The target is an XRE family transcriptional regulator.

Target sequence: MDSASELRERVKTMRRSAMAAALRNINLHVFKSKASAKQLSEYVADRLEVEPIEVRLWLIGEGVPESHVAGLLAVLNENSVWARHQLLPSERLAKAYEEDLYA

Starting nanobody, numbered sequentially along the chain: EVQLVESGGGLVQPGGSLRLSCAASGFTFRTYNMAWFRQAPGKEREFVAESFFNGNTVYGASVVGRFTMSRDDSKNTVYLQMNSLRAEDTAVYYCAALGNSYEGLGILYWGQGTLVTVSS

Backbone model:
Amino acid sequence: MDSASELRERVKTMRRSAMAAALRNINLHVFKSKASAKQLSEYVADRLEVEPIEVRLWLIGEGVPESHVAGLLAVLNENSVWARHQLLPSERLAKAYEEDLYA
Amino acid sequence: EVQLVESGGGLVQPGGSLRLSCAASGFTFRTYNMAWFRQAPGKEREFVAESFFNGNTVYGASVVGRFTMSRDDSKNTVYLQMNSLRAEDTAVYYCAALGNSYEGLGILYWGQGTLVTVSS
Repeated sequence: MDSASELRERVKTMRRSAMAAALRNINLHVFKSKASAKQLSEYVADRLEVEPIEVRLWLIGEGVPESHVAGLLAVLNENSVWARHQLLPSERLAKAYEEDLYA
Repeated sequence: EVQLVESGGGLVQPGGSLRLSCAASGFTFRTYNMAWFRQAPGKEREFVAESFFNGNTVYGASVVGRFTMSRDDSKNTVYLQMNSLRAEDTAVYYCAALGNSYEGLGILYWGQGTLVTVSS
């Protein structure tokens, strides 16, 4: 895998991890950390007007799609401070973080 | 055996600063998101900060701009720098290691906690 492919995979991993963190944050504030992954997917799906399967696919794929980032941010920012780049880090941001982490 | 050991708690005056540490062992630290939570007496546990394994950090609304979380993968340690402390920051602070997959959305490991008291 070449350097460009490695960076794209890292960005996907970052976005997937951000989606998991978003669901944990929602679990804490809405469900007192008691909801199952299924319940969290259903709650987010209802709030964003998508099917629960789509939310599950975001968690194992590439995170929240750009079309839904604003909706997810609105839910998160009821109790936290999230910015778009924290859900959808760019390749430039991923590269910068890697250089700082492993330098 | 997995261990998360918090340290650095104590008594501090309002407006002061304190730095918490959490030393981790027994798992592959650099692949986990790490977080700080806190719980004040009689209140629900509150999210403070989460450091992604990639260096990205998210903060709770009550601490943004005052607290900074960082990680040092070479020492398997995360830190919480707390500035401009207020009485409402008084709590037991917990370190946590977090899952990042569909099946592992829960908190996988908790530390024992370290008490921070902000009082004049």

All structures and effects on binding described here were computed rather than measured.

## Candidate 1: N54Y+N100P+G104I

With N54Y+N100P+G104I, the nanobody was predicted to bind far more strongly than the starting design, which could not be placed reliably. Its new Tyr54, in CDR2, lay against target Met14, Pro89, Leu93 and Tyr97, a hydrophobic patch suited to an aromatic ring. In CDR3, Pro100 made no consistent contact and Ile104 grazed target Arg24. The changes could not be credited separately, and together they gave the first template.

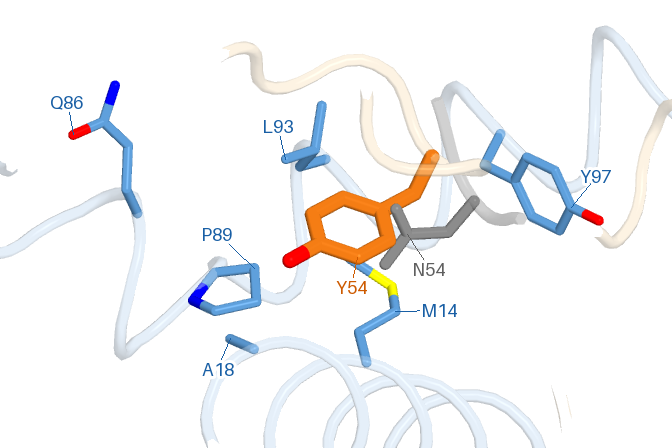
N54Y near target Met14, Pro89, Leu93 and Tyr97, with the old side chain gray, the new one orange and target residues blue. Dashes in these pictures mark polar contacts in a single prediction; a bond that most other predictions lack is treated as absent in the text.

## Candidate 2: F53Y

F53Y was a probable improvement in the prediction. This CDR2 ring kept target Tyr97 but left Met14, whose backbone gained a hydrogen bond from binder Tyr54. Better seating of that neighbor may have outweighed binder Asp73 approaching the similarly charged target Asp100. This became the template.

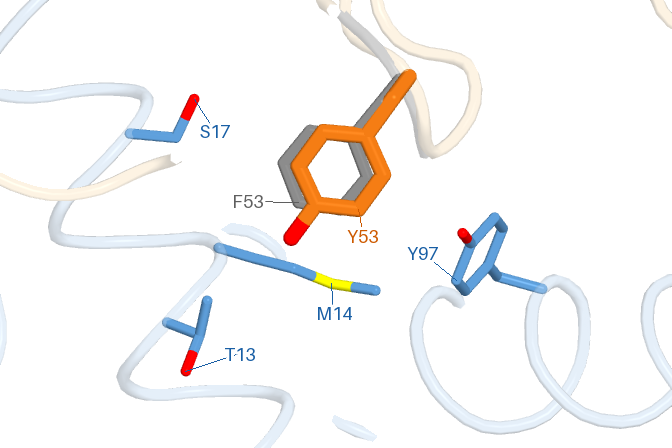
F53Y beside target Met14 and Tyr97.

## Candidate 3: Y54I

Here Y54I sharply lowered predicted binding. Binder Tyr54 had spanned the hydrophobic patch and bonded to the target Met14 backbone; with isoleucine, no reliable pose emerged. Hydrophobicity alone was apparently insufficient, and the tyrosine stayed.

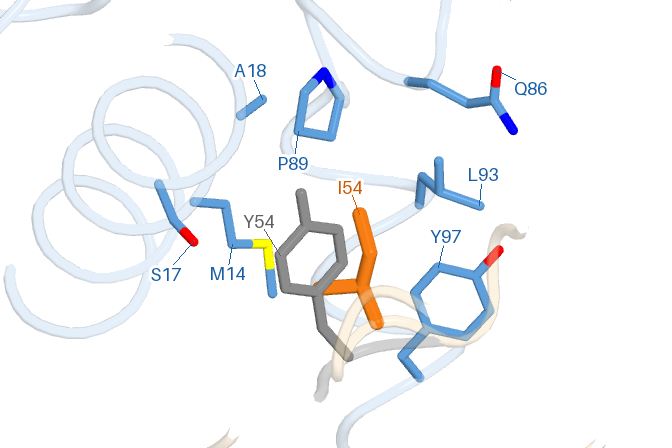
Y54I among target Met14, Pro89, Leu93 and Tyr97.

## Candidate 4: Y53Q+L98I+S101A

The binder was modified through Y53Q+L98I+S101A, and its modelled affinity fell steeply. Gln53 replaced ring packing on target Tyr97 with a backbone hydrogen bond. In CDR3, Ile98 still met target Arg24, and position 101 remained unengaged. Binder Tyr54 lost its hydrogen bond and its hold on target Pro89 and Leu93, a plausible cause, though no single change could be blamed. None was kept.

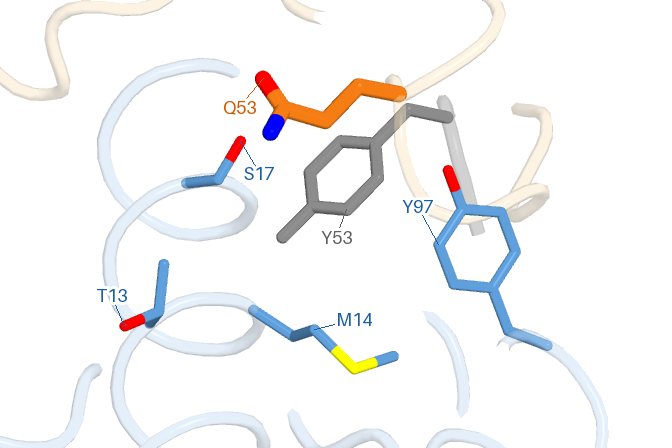
Y53Q beside target Met14 and Tyr97.

## Candidate 5: S101T

The S101T candidate was predicted to bind about as strongly as the template. Binder Ser101 had no regular partner, and threonine only brushed target Ala20, so the extra methyl seemed to offer little. Serine was retained.

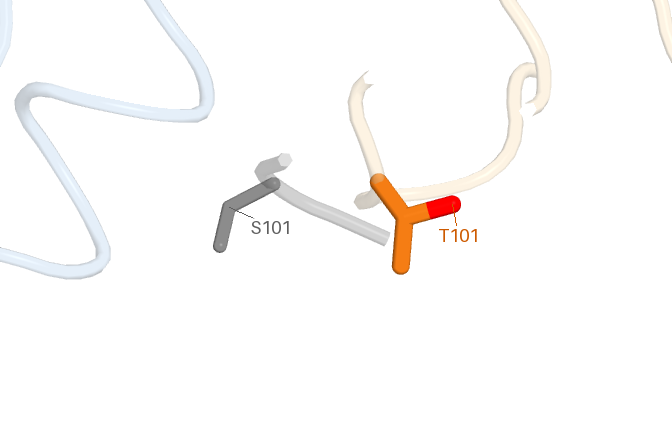
S101T, with the old binder laid onto the new pose and no target residue close enough to draw.

## Candidate 6: Y102G

Y102G came out as a likely gain in computed binding. The CDR3 tyrosine had only skimmed target Arg16, Ala20 and Leu59, whereas glycine made a backbone hydrogen bond to target Arg24. Binder Phe52 and Ser101 now engaged target Ser17, and binder Glu103 packed against target Arg16, although binder Asn56 loosened from target Gln86. Removing a poorly used ring may have let the loop settle closer. This became the template.

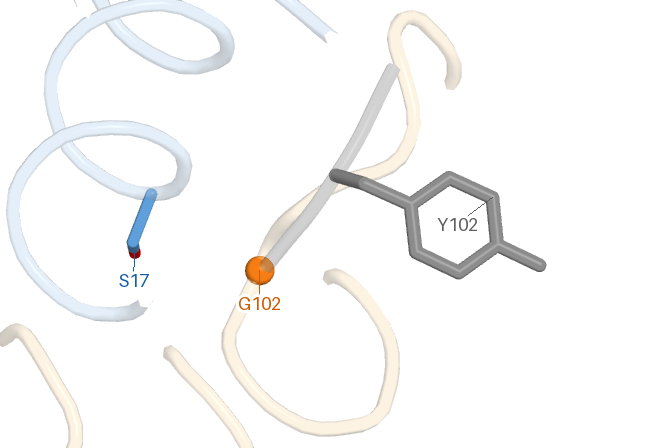
Y102G near target Ser17, with the old binder laid onto the new pose.

## Candidate 7: Y53F

Here Y53F lowered predicted binding. Phenylalanine kept target Tyr97 and regained Met14, but binder Tyr54 lost its bond to the Met14 backbone. This mirrored the second candidate, suggesting that the Tyr53 hydroxyl helped position its neighbor. The template stood.

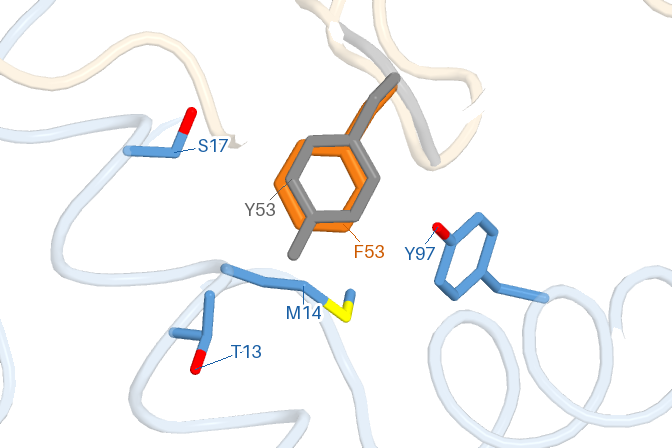
Y53F beside target Met14 and Tyr97.

## Candidate 8: L105A

When L105A trimmed CDR3, expected affinity fell. Leucine had covered a nonpolar surface formed by target Ala20, Leu23, Ala37 and Leu59; alanine merely grazed target Arg24. Binder Ile104 took over part of that surface, but the loop lost its hydrogen bonds from Ser101 and Gly102. Leu105, a likely anchor for the loop, was kept.

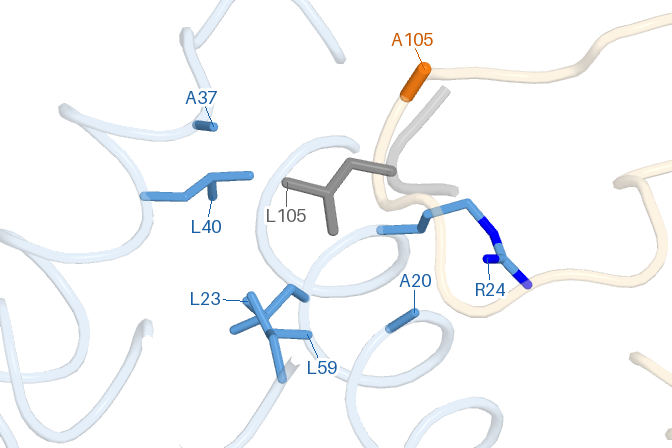
L105A among target Ala20, Leu23, Ala37 and Leu59.

## Candidate 9: Y54I+L98Y+S101L

With Y54I+L98Y+S101L, the candidate was predicted to bind far more weakly than the template. Ile54 retained only target Tyr97 from the tyrosine's partners. Tyr98 still rested against target Arg24, while Leu101 lost the backbone bond to target Ser17. The loss was consistent with Y54I alone, and all three changes were dropped.

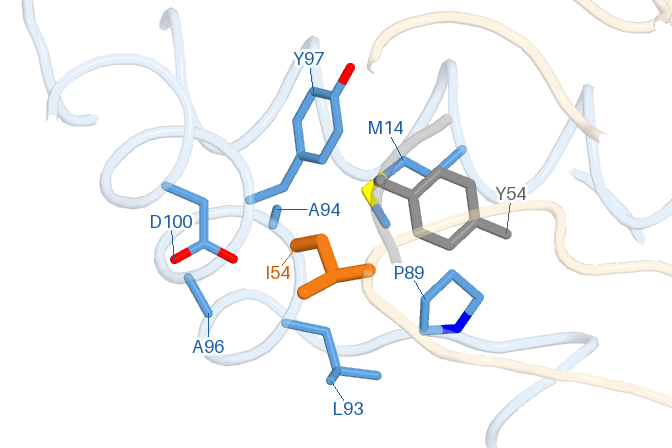
Y54I near target Met14, Pro89, Leu93 and Tyr97.

## Candidate 10: Y54E

Y54E was a probable severe impairment in the model, and was discarded. No dependable pose remained. Glutamate offered a charge where the ring had packed against target Met14, Pro89, Leu93 and Tyr97, and burying it there would presumably be costly.

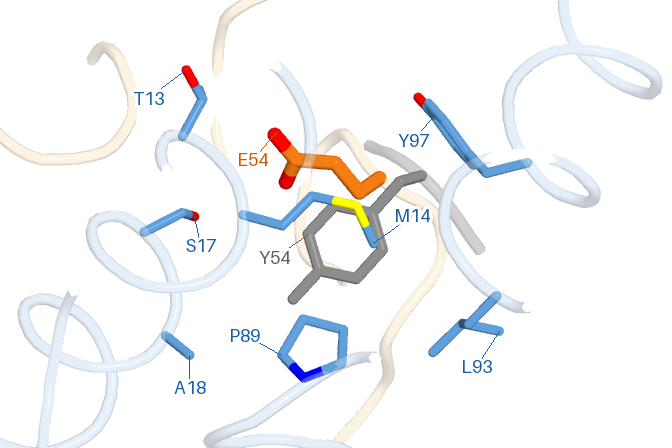
Y54E among target Met14, Pro89, Leu93 and Tyr97.

## Candidate 11: S101Y

Here S101Y kept predicted binding roughly steady. The backbone bond to target Ser17 survived, and the ring reached target Thr13, while binder Glu103 lost its packing against target Arg16. Gains and losses may have cancelled, and the template was unchanged.

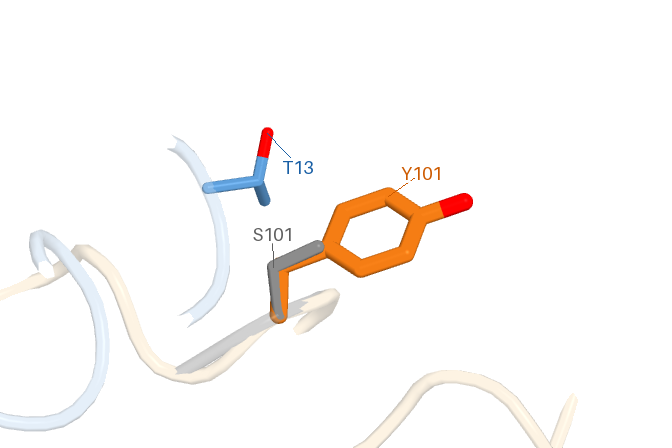
S101Y beside target Thr13.

## Candidate 12: V58F

CDR2 was altered through V58F, and computed affinity dropped sharply. Valine had sat against target Trp82 and Gln86, but with phenylalanine the binder could not be placed with confidence. The site probably lacked room for a ring, and valine stayed.

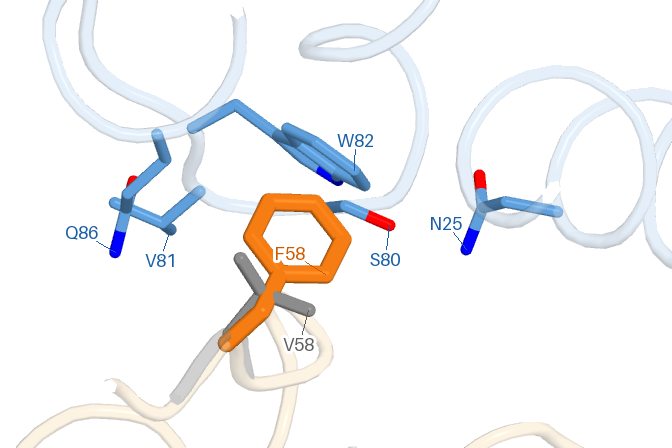
V58F near target Val81, Trp82 and Gln86, with the variant laid onto the earlier design's pose.

## Candidate 13: R30K+Y54F+Y59T

The R30K+Y54F+Y59T candidate was expected to bind much more weakly than the template. Lys30, in CDR1, still touched target Leu101, and Thr59 preserved the backbone pairing with target Val81. Phe54 kept the hydrophobic patch but lost the bond to target Met14, and CDR3 lost bonds to target Ser17 and Arg24. The missing Tyr54 hydroxyl was a reasonable suspect, though it was not tested alone. Nothing was carried forward.

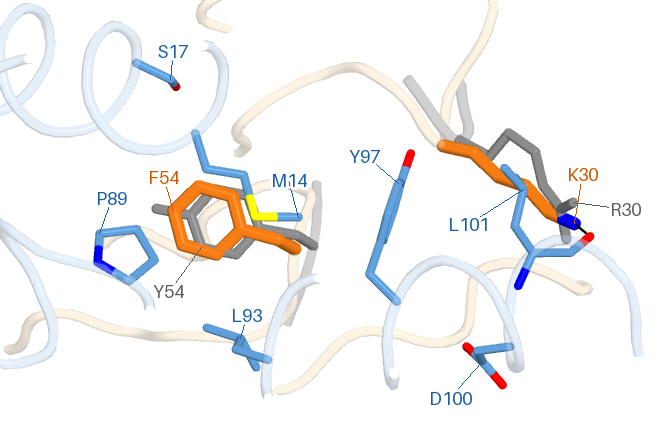
Y54F and R30K near target Met14, Leu93, Tyr97 and Leu101.

## Candidate 14: F52L

F52L emerged as a likely large loss in modelled binding. The CDR2 ring had lain across target Ser17, Ala18 and Ala21, small helical residues that can accommodate a flat face. Leucine scarcely reached target Ala21 and Gln86, and binder Asn33 and Tyr54 lost their bonds to target Ser17 and Met14, respectively. Phe52 seemed to support its surroundings and was retained.

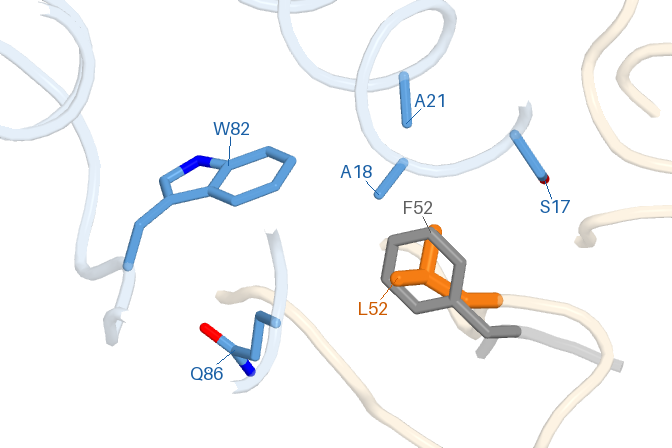
F52L against target Ser17, Ala18 and Ala21.

## Candidate 15: G102D

Here G102D reduced predicted binding. Aspartate lost glycine's backbone bond to target Arg24 and found no stable partner, while nearby contacts with target Ser17 and Arg16 loosened. A side chain here apparently hindered the loop's close approach, so glycine stayed.

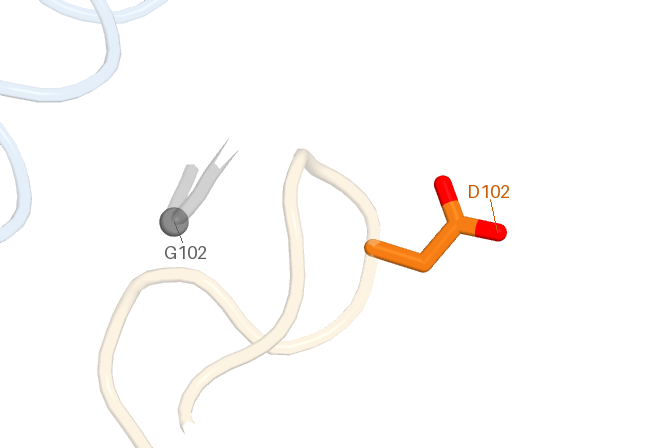
G102D, with the old binder laid onto the new pose and no target residue near enough to show.

## Candidate 16: E50Q+L98Q+G102E

After modification through E50Q+L98Q+G102E, expected affinity fell heavily. All three positions had engaged target Arg24. Neutral Gln50 gave up the CDR2 salt bridge, Gln98 made only glancing contact where leucine had packed, and Glu102 lost the backbone bond. Releasing that arginine probably explained the decline, though each change's share was unknown. The template stood.

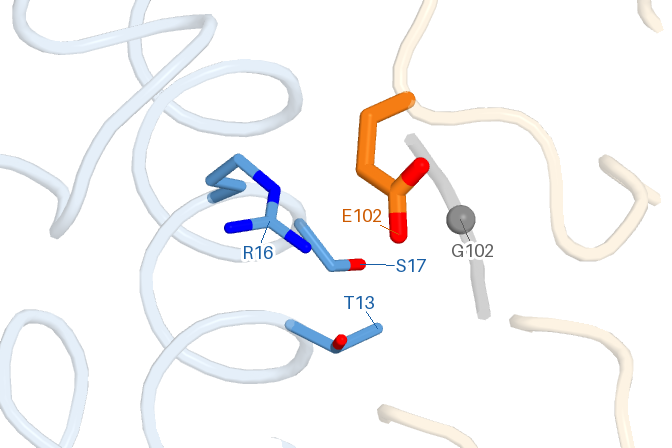
G102E near target Thr13, Arg16 and Ser17, with the old binder laid onto the new pose.

## Candidate 17: L98I

With L98I alone, the binder was predicted to hold about as strongly as the template. Isoleucine packed against target Arg24 as leucine had, suggesting that either aliphatic shape would serve and that this change was not the fourth candidate's main problem. Leucine was kept.

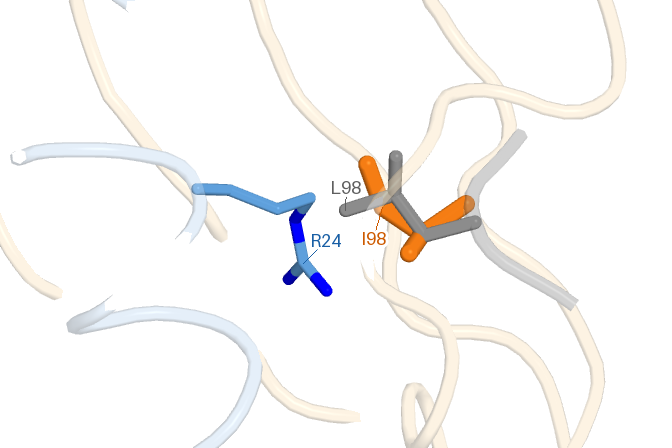
L98I beside target Arg24.

## Candidate 18: N33Y+Y54F+N56I

N33Y+Y54F+N56I was a probable major setback for computed binding. Tyr33, in CDR1, traded a hydrogen bond to target Ser17 for packing against Ser17 and Arg24, and Ile56 firmed up a faint contact with target Gln86. Phe54 shifted toward target Arg10, losing Pro89, Leu93 and the Met14 backbone bond. The new packing seemingly could not replace the original arrangement, and the set was dropped.

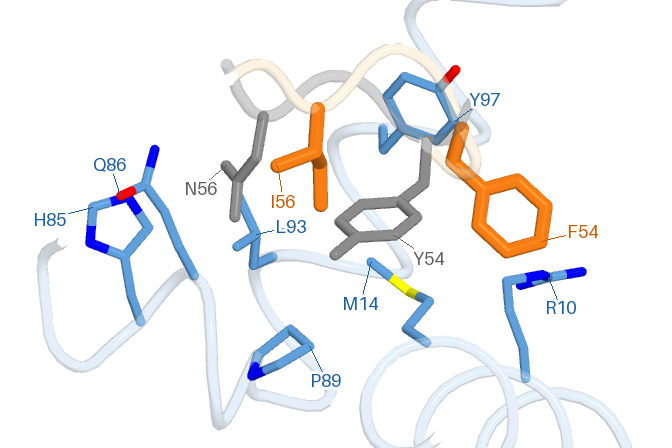
Y54F and N56I near target Arg10, Met14, Gln86 and Tyr97.

## Candidate 19: E103T

Here E103T left predicted binding about level. Threonine lost the CDR3 salt bridge to target Arg16 but still packed against it and added target Ser17. The charge therefore looked dispensable, though the change was not adopted.

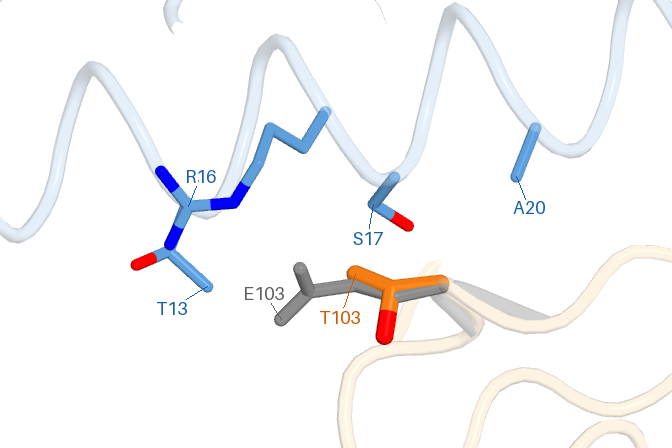
E103T beside target Arg16 and Ser17.

## The resulting design

The best design was the sixth candidate, carrying F53Y+N54Y+N100P+Y102G+G104I and predicted to bind far better than the start.

Final sequence: EVQLVESGGGLVQPGGSLRLSCAASGFTFRTYNMAWFRQAPGKEREFVAESFYYGNTVYGASVVGRFTMSRDDSKNTVYLQMNSLRAEDTAVYYCAALGPSGEILGILYWGQGTLVTVSS

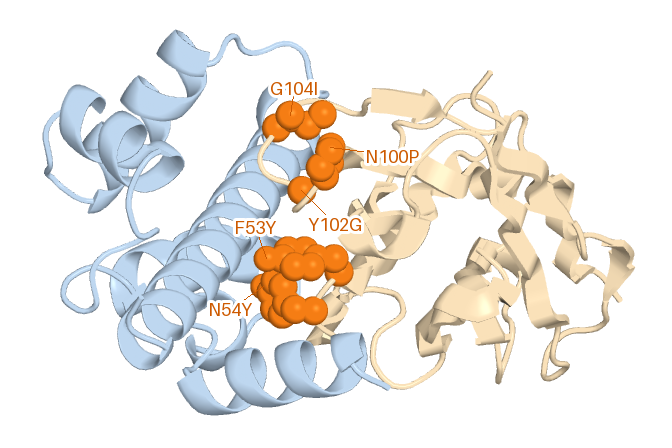
The whole final complex, with the target pale blue, the binder pale orange and side chains that differ from the start as orange spheres.

The predictions favor an aromatic CDR2. Binder Tyr54 covers target Met14, Pro89, Leu93 and Tyr97 while bonding to the Met14 backbone, and does best with tyrosine beside it at 53. Binder Phe52 suits the small residues around target Ala18, and compact Val58 fits against target Trp82 and Gln86.

In CDR3 they favor glycine at 102, leucine at 105 for the nonpolar surface around target Leu23, and leucine or isoleucine at 98 against target Arg24, which also pairs with binder Glu50. Binder positions 101 and 103 appear more forgiving. The changes to avoid are isoleucine or glutamate at 54, loss of the ring at 52 or the hydroxyl at 53, a bulky ring at 58, a large or acidic residue at 102, and a shortened side chain at 105.